Substitutions in a minibinder against a CopY family transcriptional regulator

The target is a CopY family transcriptional regulator from Actinomycetota.

Target sequence: MRRLGQLETVVMQRLWDWGRSVSVREVVEDLHKERRIAYTTVMTVLDNLHRKGLVHREKHGRAYQYHAVMSREAHTAGLLEDVLDQSPDRKATLLNFVGQLSAEEQVQLRAALAKFDEPDDIDTEE

Starting minibinder: PFWEDLSRDEQIDFFNDLDRRVRRVGDEEAEEALDDIARKFDDGDFTEEDVERLFDLFRRFERRQ

Here is the predicted structure of the unmutated complex.
């Protein structure tokens, strides 16, 4: 399992919830609703996430803003892929996981997989 | 000077290392000063006076032999 620290996890959840670029200050102000936290600590967390490839940063005026590289769901799927890559038998591991899902979850998975068998774009020439 | 030779990532690393040292000691005034300097750095309001303040903190908290 890819490890994020507790604060890194909290910050990523906030970034996913916001769905936009935010400044270090905005993150600090939000976290202050629940805890005392230093500006340097939040700045460091965002830098660590950037180094891990989980956030992008860009300069807006004189300050930087940060946003999540991928959606929460895409990030989670990446974690699952990492686990599967460590398995000597990816197929067996995946089948075991699917077998542990509830009946409702298996139904939903089948419906979701059926979407991959359908054309989702139709181009008509002439 | 030394500060302008650093990349942004290296500058943030400097802040992180100093923050760890300051927090280990538990010096609240130093924590507040560093936080103010970091805010100015991030906002783009960082001056030569702030660089001097930052290095004064560094000297105060660097390892002793």
């Amino acid at each position: 399992m890819r490890r994020l620290g507790q604060l890194e996890t909290v910050v990523m959840q906030r970034l996913w919830d916001w769905g936009r670029s935010v400044s270090v200050r905005e993150v600090v102000e939000d976290l202050h609703k629940e805890r005392r936290i230093a500006y340097t600590t939040v700045m460091t967390v965002l830098d660590n996430l950037h180094r891990k490839g989980l956030v992008h940063r860009e300069k807006h005026g004189r300050a930087y803003q940060y946003h999540a590289v991928m959606s929460r769901e895409a990030h989670t799927a990446g974690l699952l892929e990492d686990v599967l890559d460590q398995s000597p038998d990816r197929k067996a591991t995946l089948l075991n996981f699917v077998g542990q899902l509830s009946a409702e979850e298996q139904v939903q998975l089948r419906a979701a997989l059926a979407k991959f068998d359908e054309p989702d774009d139709i181009d008509t020439e002439e | 000077p030394f500060w302008e030779d650093l990349s942004r990532d290296e500058q943030i690393d400097f802040f992180n290392d100093l923050d760890r040292r300051v927090r280990r000691v538990g010096d609240e005034e130093a924590e507040e000063a560093l936080d103010d300097i970091a805010r100015k750095f991030d906002d783009g309001d960082f001056t030569e006076e702030d660089v001097e303040r930052l290095f004064d903190l560094f000297r105060r908290f660097e390892r002793r032999q």

All structures and outcomes here are computed predictions, and none has been checked by experiment.

With aspartate 19 to histidine in its first helix, the binder is expected to bind more tightly than the starting design. Asp19 rests against the target's Thr40 and hydrogen bonds to it. His19 does both and also reaches the target's Ala38, so the ring probably helps by covering more surface while remaining polar. This substitution is carried forward.

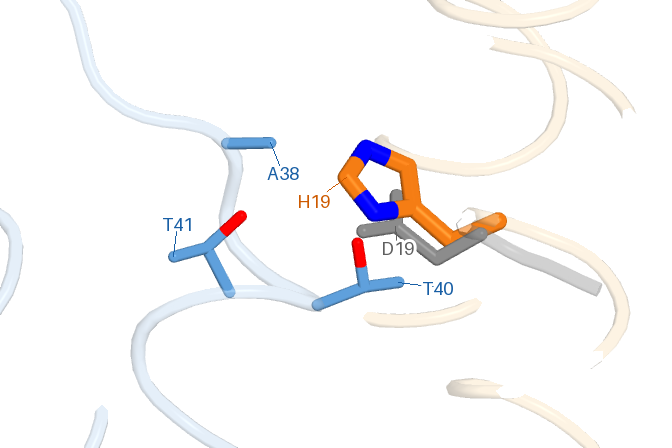
Aspartate 19 to histidine, with the old side chain in gray, the new one in orange, and the target's Ala38, Thr40 and Thr41 in blue. The close-ups each come from a single predicted structure, whose polar contacts are dashed; the text goes by what most predictions agree on, which may be fewer bonds.

According to the prediction, a variant combining arginine 8 to methionine, aspartate 9 to isoleucine and aspartate 13 to phenylalanine binds far worse than the best design so far. In the first helix, Arg8 lies against the target's Arg57 and Tyr64, while Asp9 and Asp13 form salt bridges with its Arg57 and Arg51, respectively. The variant cannot be placed reliably on the target. Hydrophobic side chains cannot replace those charge pairs, which is a plausible cause, though no single substitution can be blamed.

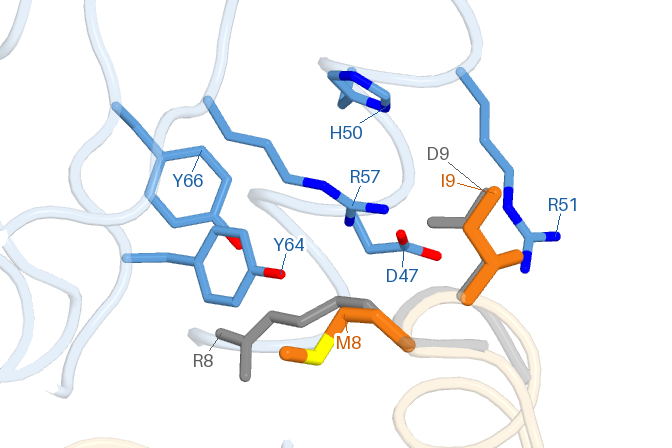
Arginine 8 to methionine and aspartate 9 to isoleucine, overlaid on the earlier pose near the target's Arg51, Arg57 and Tyr64.

Following aspartate 13 to tryptophan alone, the modelled complex is less stable. The salt bridge to the target's Arg51 disappears, and Trp13 finds no lasting contact. Asp13 does sit near the target's like-charged Asp47, but its salt bridge appears to be worth more than that repulsion costs.

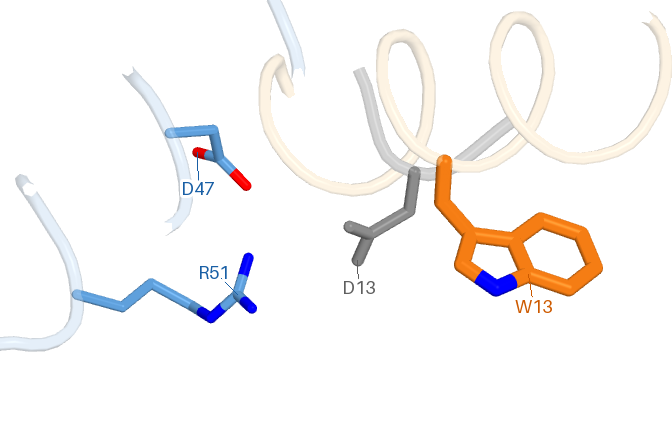
Aspartate 13 to tryptophan, with the target's Asp47 and Arg51.

Phenylalanine 41 to glycine, in the second helix, likely disfavors complex formation. Phe41 presses against the target's Met43, whereas glycine has no side chain to offer, and the binder's Ala38 loses touch with that methionine too. The loss of hydrophobic cover is a reasonable explanation, and glycine may also loosen the helix.

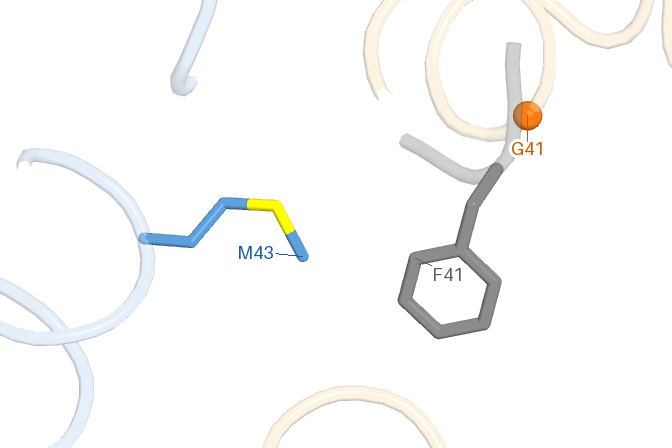
Phenylalanine 41 to glycine, with the target's Met43.

Against the target, the isoleucine 12 to proline variant is predicted to perform far worse than the best design so far. Ile12 sits in the first helix against the target's Met43 and Asp47, and with proline there is no dependable bound arrangement. Proline lacks the backbone NH that helical hydrogen bonding needs, so it probably distorts a helix that carries much of the interface.

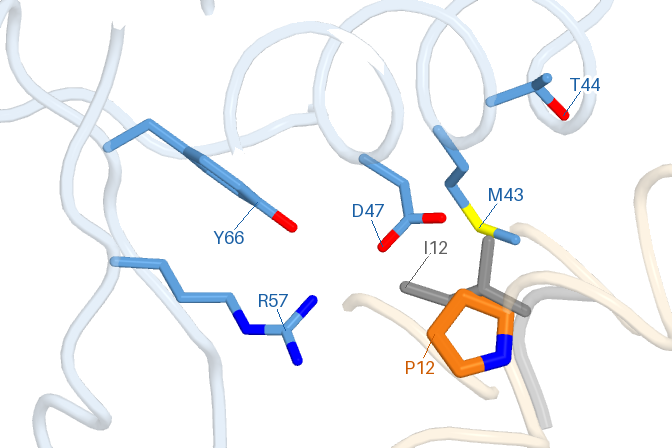
Isoleucine 12 to proline, overlaid on the earlier pose near the target's Met43, Thr44 and Asp47.

The binder bearing arginine 8 to alanine, aspartate 35 to asparagine and alanine 38 to glutamate is computed to fall far short of the best design so far. Beforehand, Arg8 contacts the target's Arg57 and Tyr64. On the second helix, Asp35 hydrogen bonds to the backbone of the target's Tyr39, and the binder's Ala38 fits against that tyrosine and the target's Met43. The variant's placement is uncertain. A glutamate may be too large and polar for the alanine's spot, but the three effects cannot be separated.

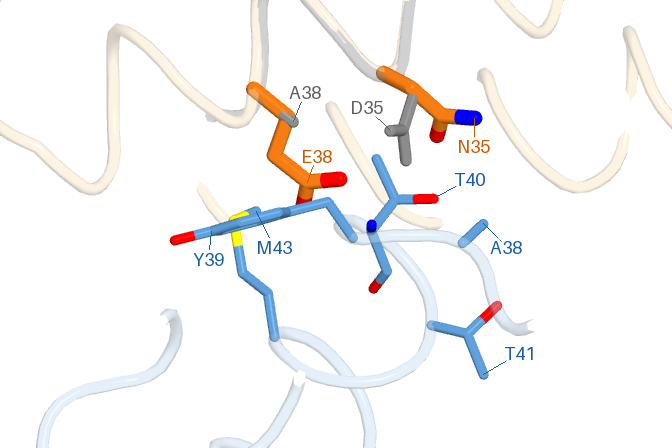
Aspartate 35 to asparagine and alanine 38 to glutamate, overlaid on the earlier pose near the target's Tyr39, Thr40 and Met43.

With isoleucine 12 to leucine, the binder is expected to bind about as tightly as the best design so far. Leu12 meets the target's Met43 and Asp47 just as isoleucine does, suggesting that the exact branching matters little here. A salt bridge appears between the binder's Asp45 and the target's Arg62 without a net benefit, and Ile12 stays.

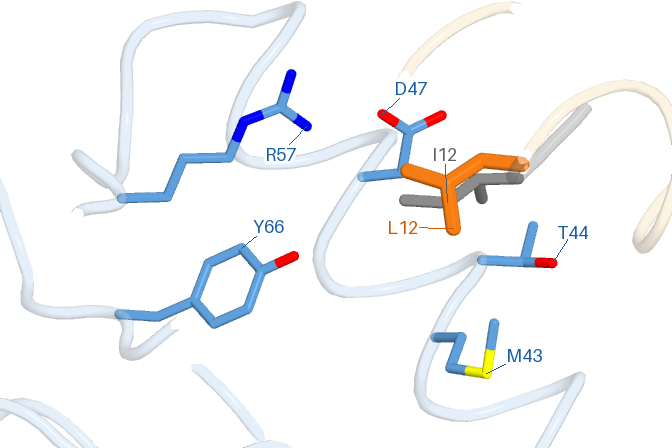
Isoleucine 12 to leucine, with the target's Met43, Thr44 and Asp47.

According to the prediction, the aspartate 35 to alanine variant binds far worse than the best design so far. Asp35 both touches the target's Tyr39 and hydrogen bonds to its backbone, and without it no convincing complex emerges. Aspartate is a good partner for exposed backbone NH groups at the start of a helix, so it may anchor the binder here in a way a methyl group cannot.

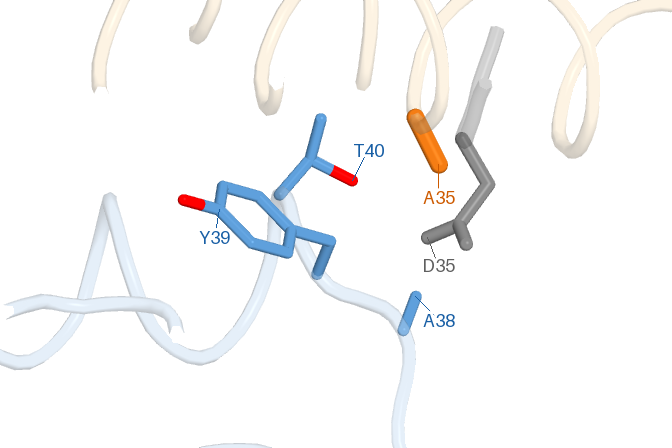
Aspartate 35 to alanine, with the target's Ala38, Tyr39 and Thr40.

Following aspartate 42 to alanine, in the second helix, the modelled complex is more stable. Asp42 lies against the target's Val24 and Tyr39 and hydrogen bonds to the tyrosine. Ala42 keeps the packing but gives up the bond, and the binder's Ala38 loses contact with the target's Met43. Presumably, stripping water from a carboxylate on this rather nonpolar patch costs more than the hydrogen bond repays. Ala42 is carried forward alongside His19.

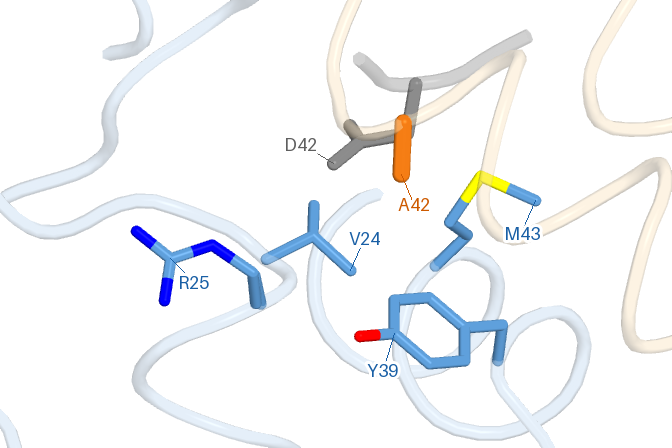
Aspartate 42 to alanine, with the target's Val24, Arg25, Tyr39 and Met43.

Glycine 44 to glutamate, in the loop after the second helix, is predicted to strongly disfavor complex formation. Gly44 makes a backbone hydrogen bond to the target's Arg62. Glu44 keeps it and adds packing against the target's Arg62 and Ala63, so the contacts do not explain the result. The loop may need a backbone conformation that only glycine adopts easily.

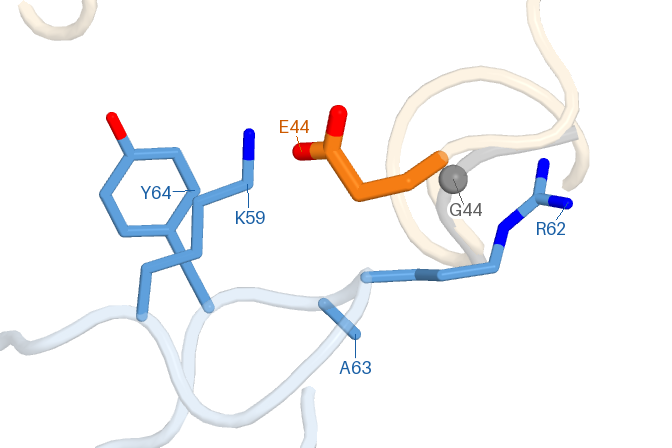
Glycine 44 to glutamate, with the target's Lys59, Arg62, Ala63 and Tyr64.

Against the target, the aspartate 56 to alanine variant is predicted to perform on par with the best design so far. This position is on the third helix, where neither side chain makes a lasting contact with the target. The substitution is not kept.

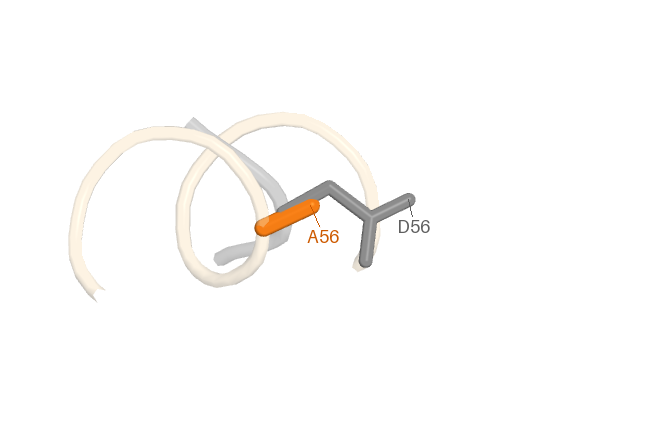
Aspartate 56 to alanine, with no target residue close enough to be drawn.

The binder bearing aspartate 45 to proline underperforms the best design so far in the prediction. Asp45, in the loop, only grazes the target's Arg62. Pro45 sits against that arginine, and the binder's Ala42 gains contact with the target's Met43, so the contacts again offer no explanation. Proline may restrict the loop, or a negative charge near the arginine may be useful even without close contact.

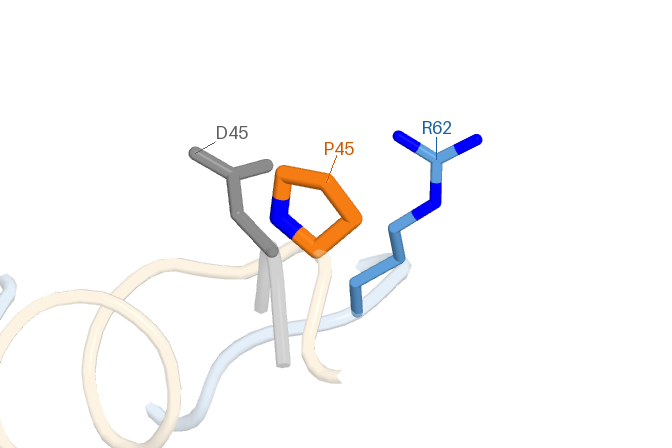
Aspartate 45 to proline, with the target's Arg62.

With arginine 8 to leucine, the binder is expected to bind less tightly. In the best design so far, Arg8 lies against the target's Arg57 and Tyr64 and hydrogen bonds to its Tyr66. Leu8 keeps the packing and removes the like charge beside Arg57, and the binder's Leu34 gains contact with the target's Thr40. However, the bond to Tyr66 is gone, which seems to outweigh those gains.

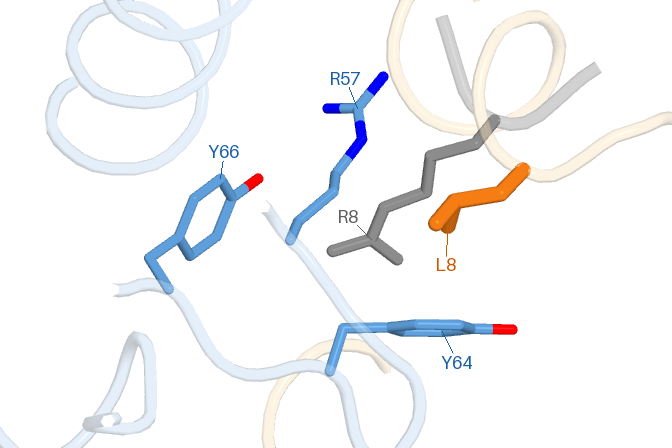
Arginine 8 to leucine, with the target's Arg57, Tyr64 and Tyr66.

According to the prediction, a variant combining arginine 8 to tyrosine, aspartate 9 to glutamate and alanine 33 to leucine binds better than the best design so far. Tyr8 keeps the packing against the target's Arg57 and Tyr64 and the hydrogen bond to its Tyr66, without the repelling positive charge. Glu9 retains the salt bridge to Arg57 and remains near the target's Asp47. Position 33, on the second helix, has no lasting target contact before or after. The binder's Asn16 loses a hydrogen bond to the target's Thr44. Tyrosine's chemistry is an appealing explanation, but no variant isolates it, so the gain belongs to the set. All three are carried forward.

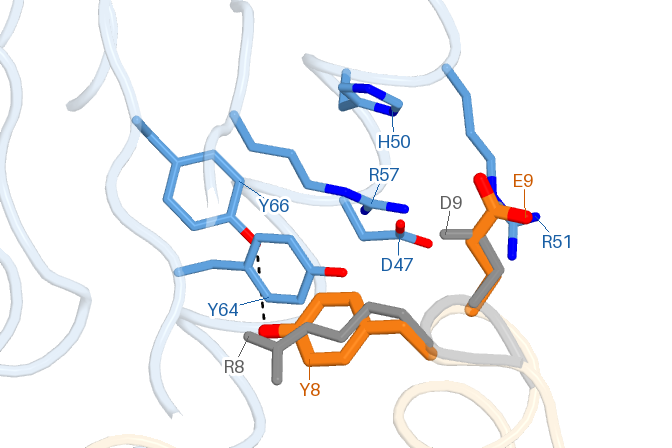
Arginine 8 to tyrosine and aspartate 9 to glutamate, with the target's Asp47, Arg57, Tyr64 and Tyr66.

Following asparagine 16 to valine, histidine 19 to leucine and glycine 44 to tryptophan, the modelled complex is far less stable. The original residues contact the target's Thr44, Thr40 and Arg62, respectively, while the variant has no reliable binding position. The result fits the idea that the loop needs glycine, although the two substitutions in the first helix could also contribute.

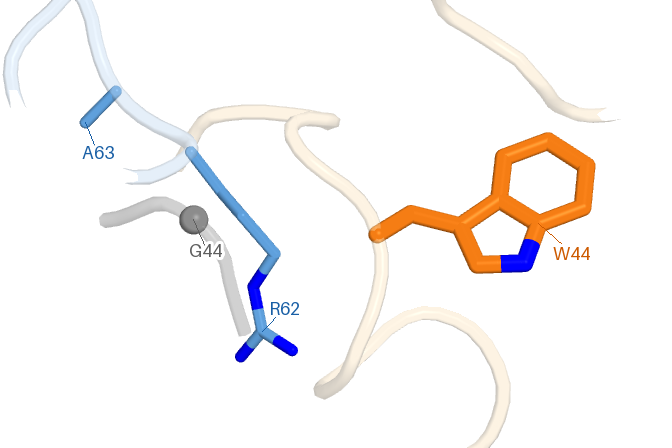
Glycine 44 to tryptophan, overlaid on the earlier pose near the target's Arg62 and Ala63.

Arginine 39 to lysine, in the second helix, likely leaves complex formation about unchanged. Both side chains lie against the target's Tyr39, and both put a positive charge near its Arg25. The swap preserves the chemistry, and Arg39 stays.

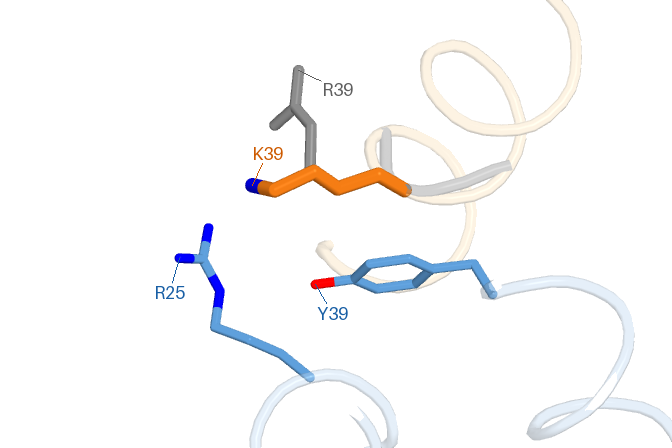
Arginine 39 to lysine, with the target's Arg25 and Tyr39.

Against the target, the aspartate 35 to phenylalanine variant is predicted to perform worse than the best design so far. Phe35 keeps contact with the target's Ala38 and Tyr39 and reaches its His32, but it cannot hydrogen bond to the Tyr39 backbone. Together with the alanine result, this suggests that the bond matters and that extra bulk does not fully replace it.

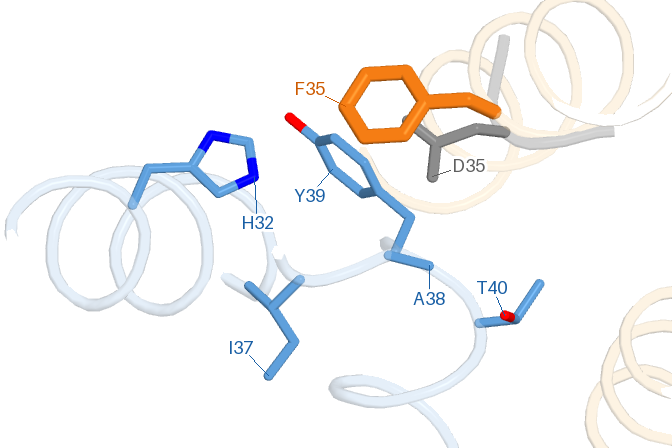
Aspartate 35 to phenylalanine, with the target's His32, Ala38 and Tyr39.

The best design overall carries Tyr8, Glu9, His19, Leu33 and Ala42. It is predicted to bind far better than the starting design, and its interface is modelled with confidence.

Final sequence: PFWEDLSYEEQIDFFNDLHRRVRRVGDEEAEELLDDIARKFADGDFTEEDVERLFDLFRRFERRQ

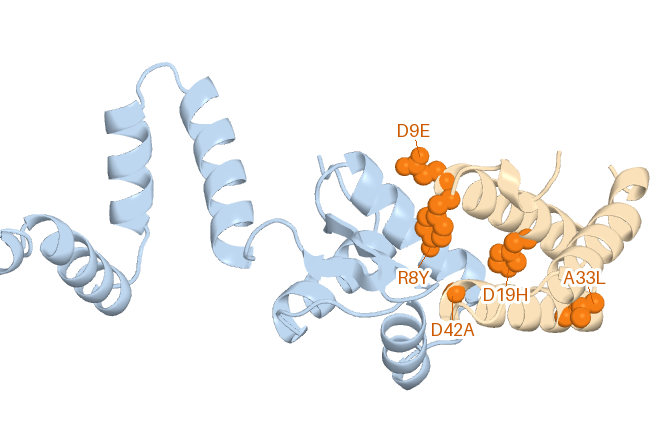
The final complex, with the target in pale blue, the binder in pale orange, and side chains that differ from the start as orange spheres.

The predictions favor a binder that covers the target's Met43 with hydrophobic side chains: isoleucine or leucine at position 12 and phenylalanine at 41, alongside the untested Phe15. Around the target's Tyr39, they favor aspartate at 35 to bond with the backbone, alanine over aspartate at 42, and either arginine or lysine at 39. Histidine at 19 suits the target's Thr40.

They also favor acidic residues at binder positions 9 and 13, facing the target's Arg57 and Arg51, although only 13 is tested alone. Position 8 appears to want a side chain such as tyrosine that can both pack and hydrogen bond to the target's Tyr66. In the binder's loop, Gly44 and Asp45 are best left beside the target's Arg62. The changes to avoid, by these predictions, are proline at 12 or 45, glycine at 41, and hydrophobic replacements for the binder's Asp13 or Asp35.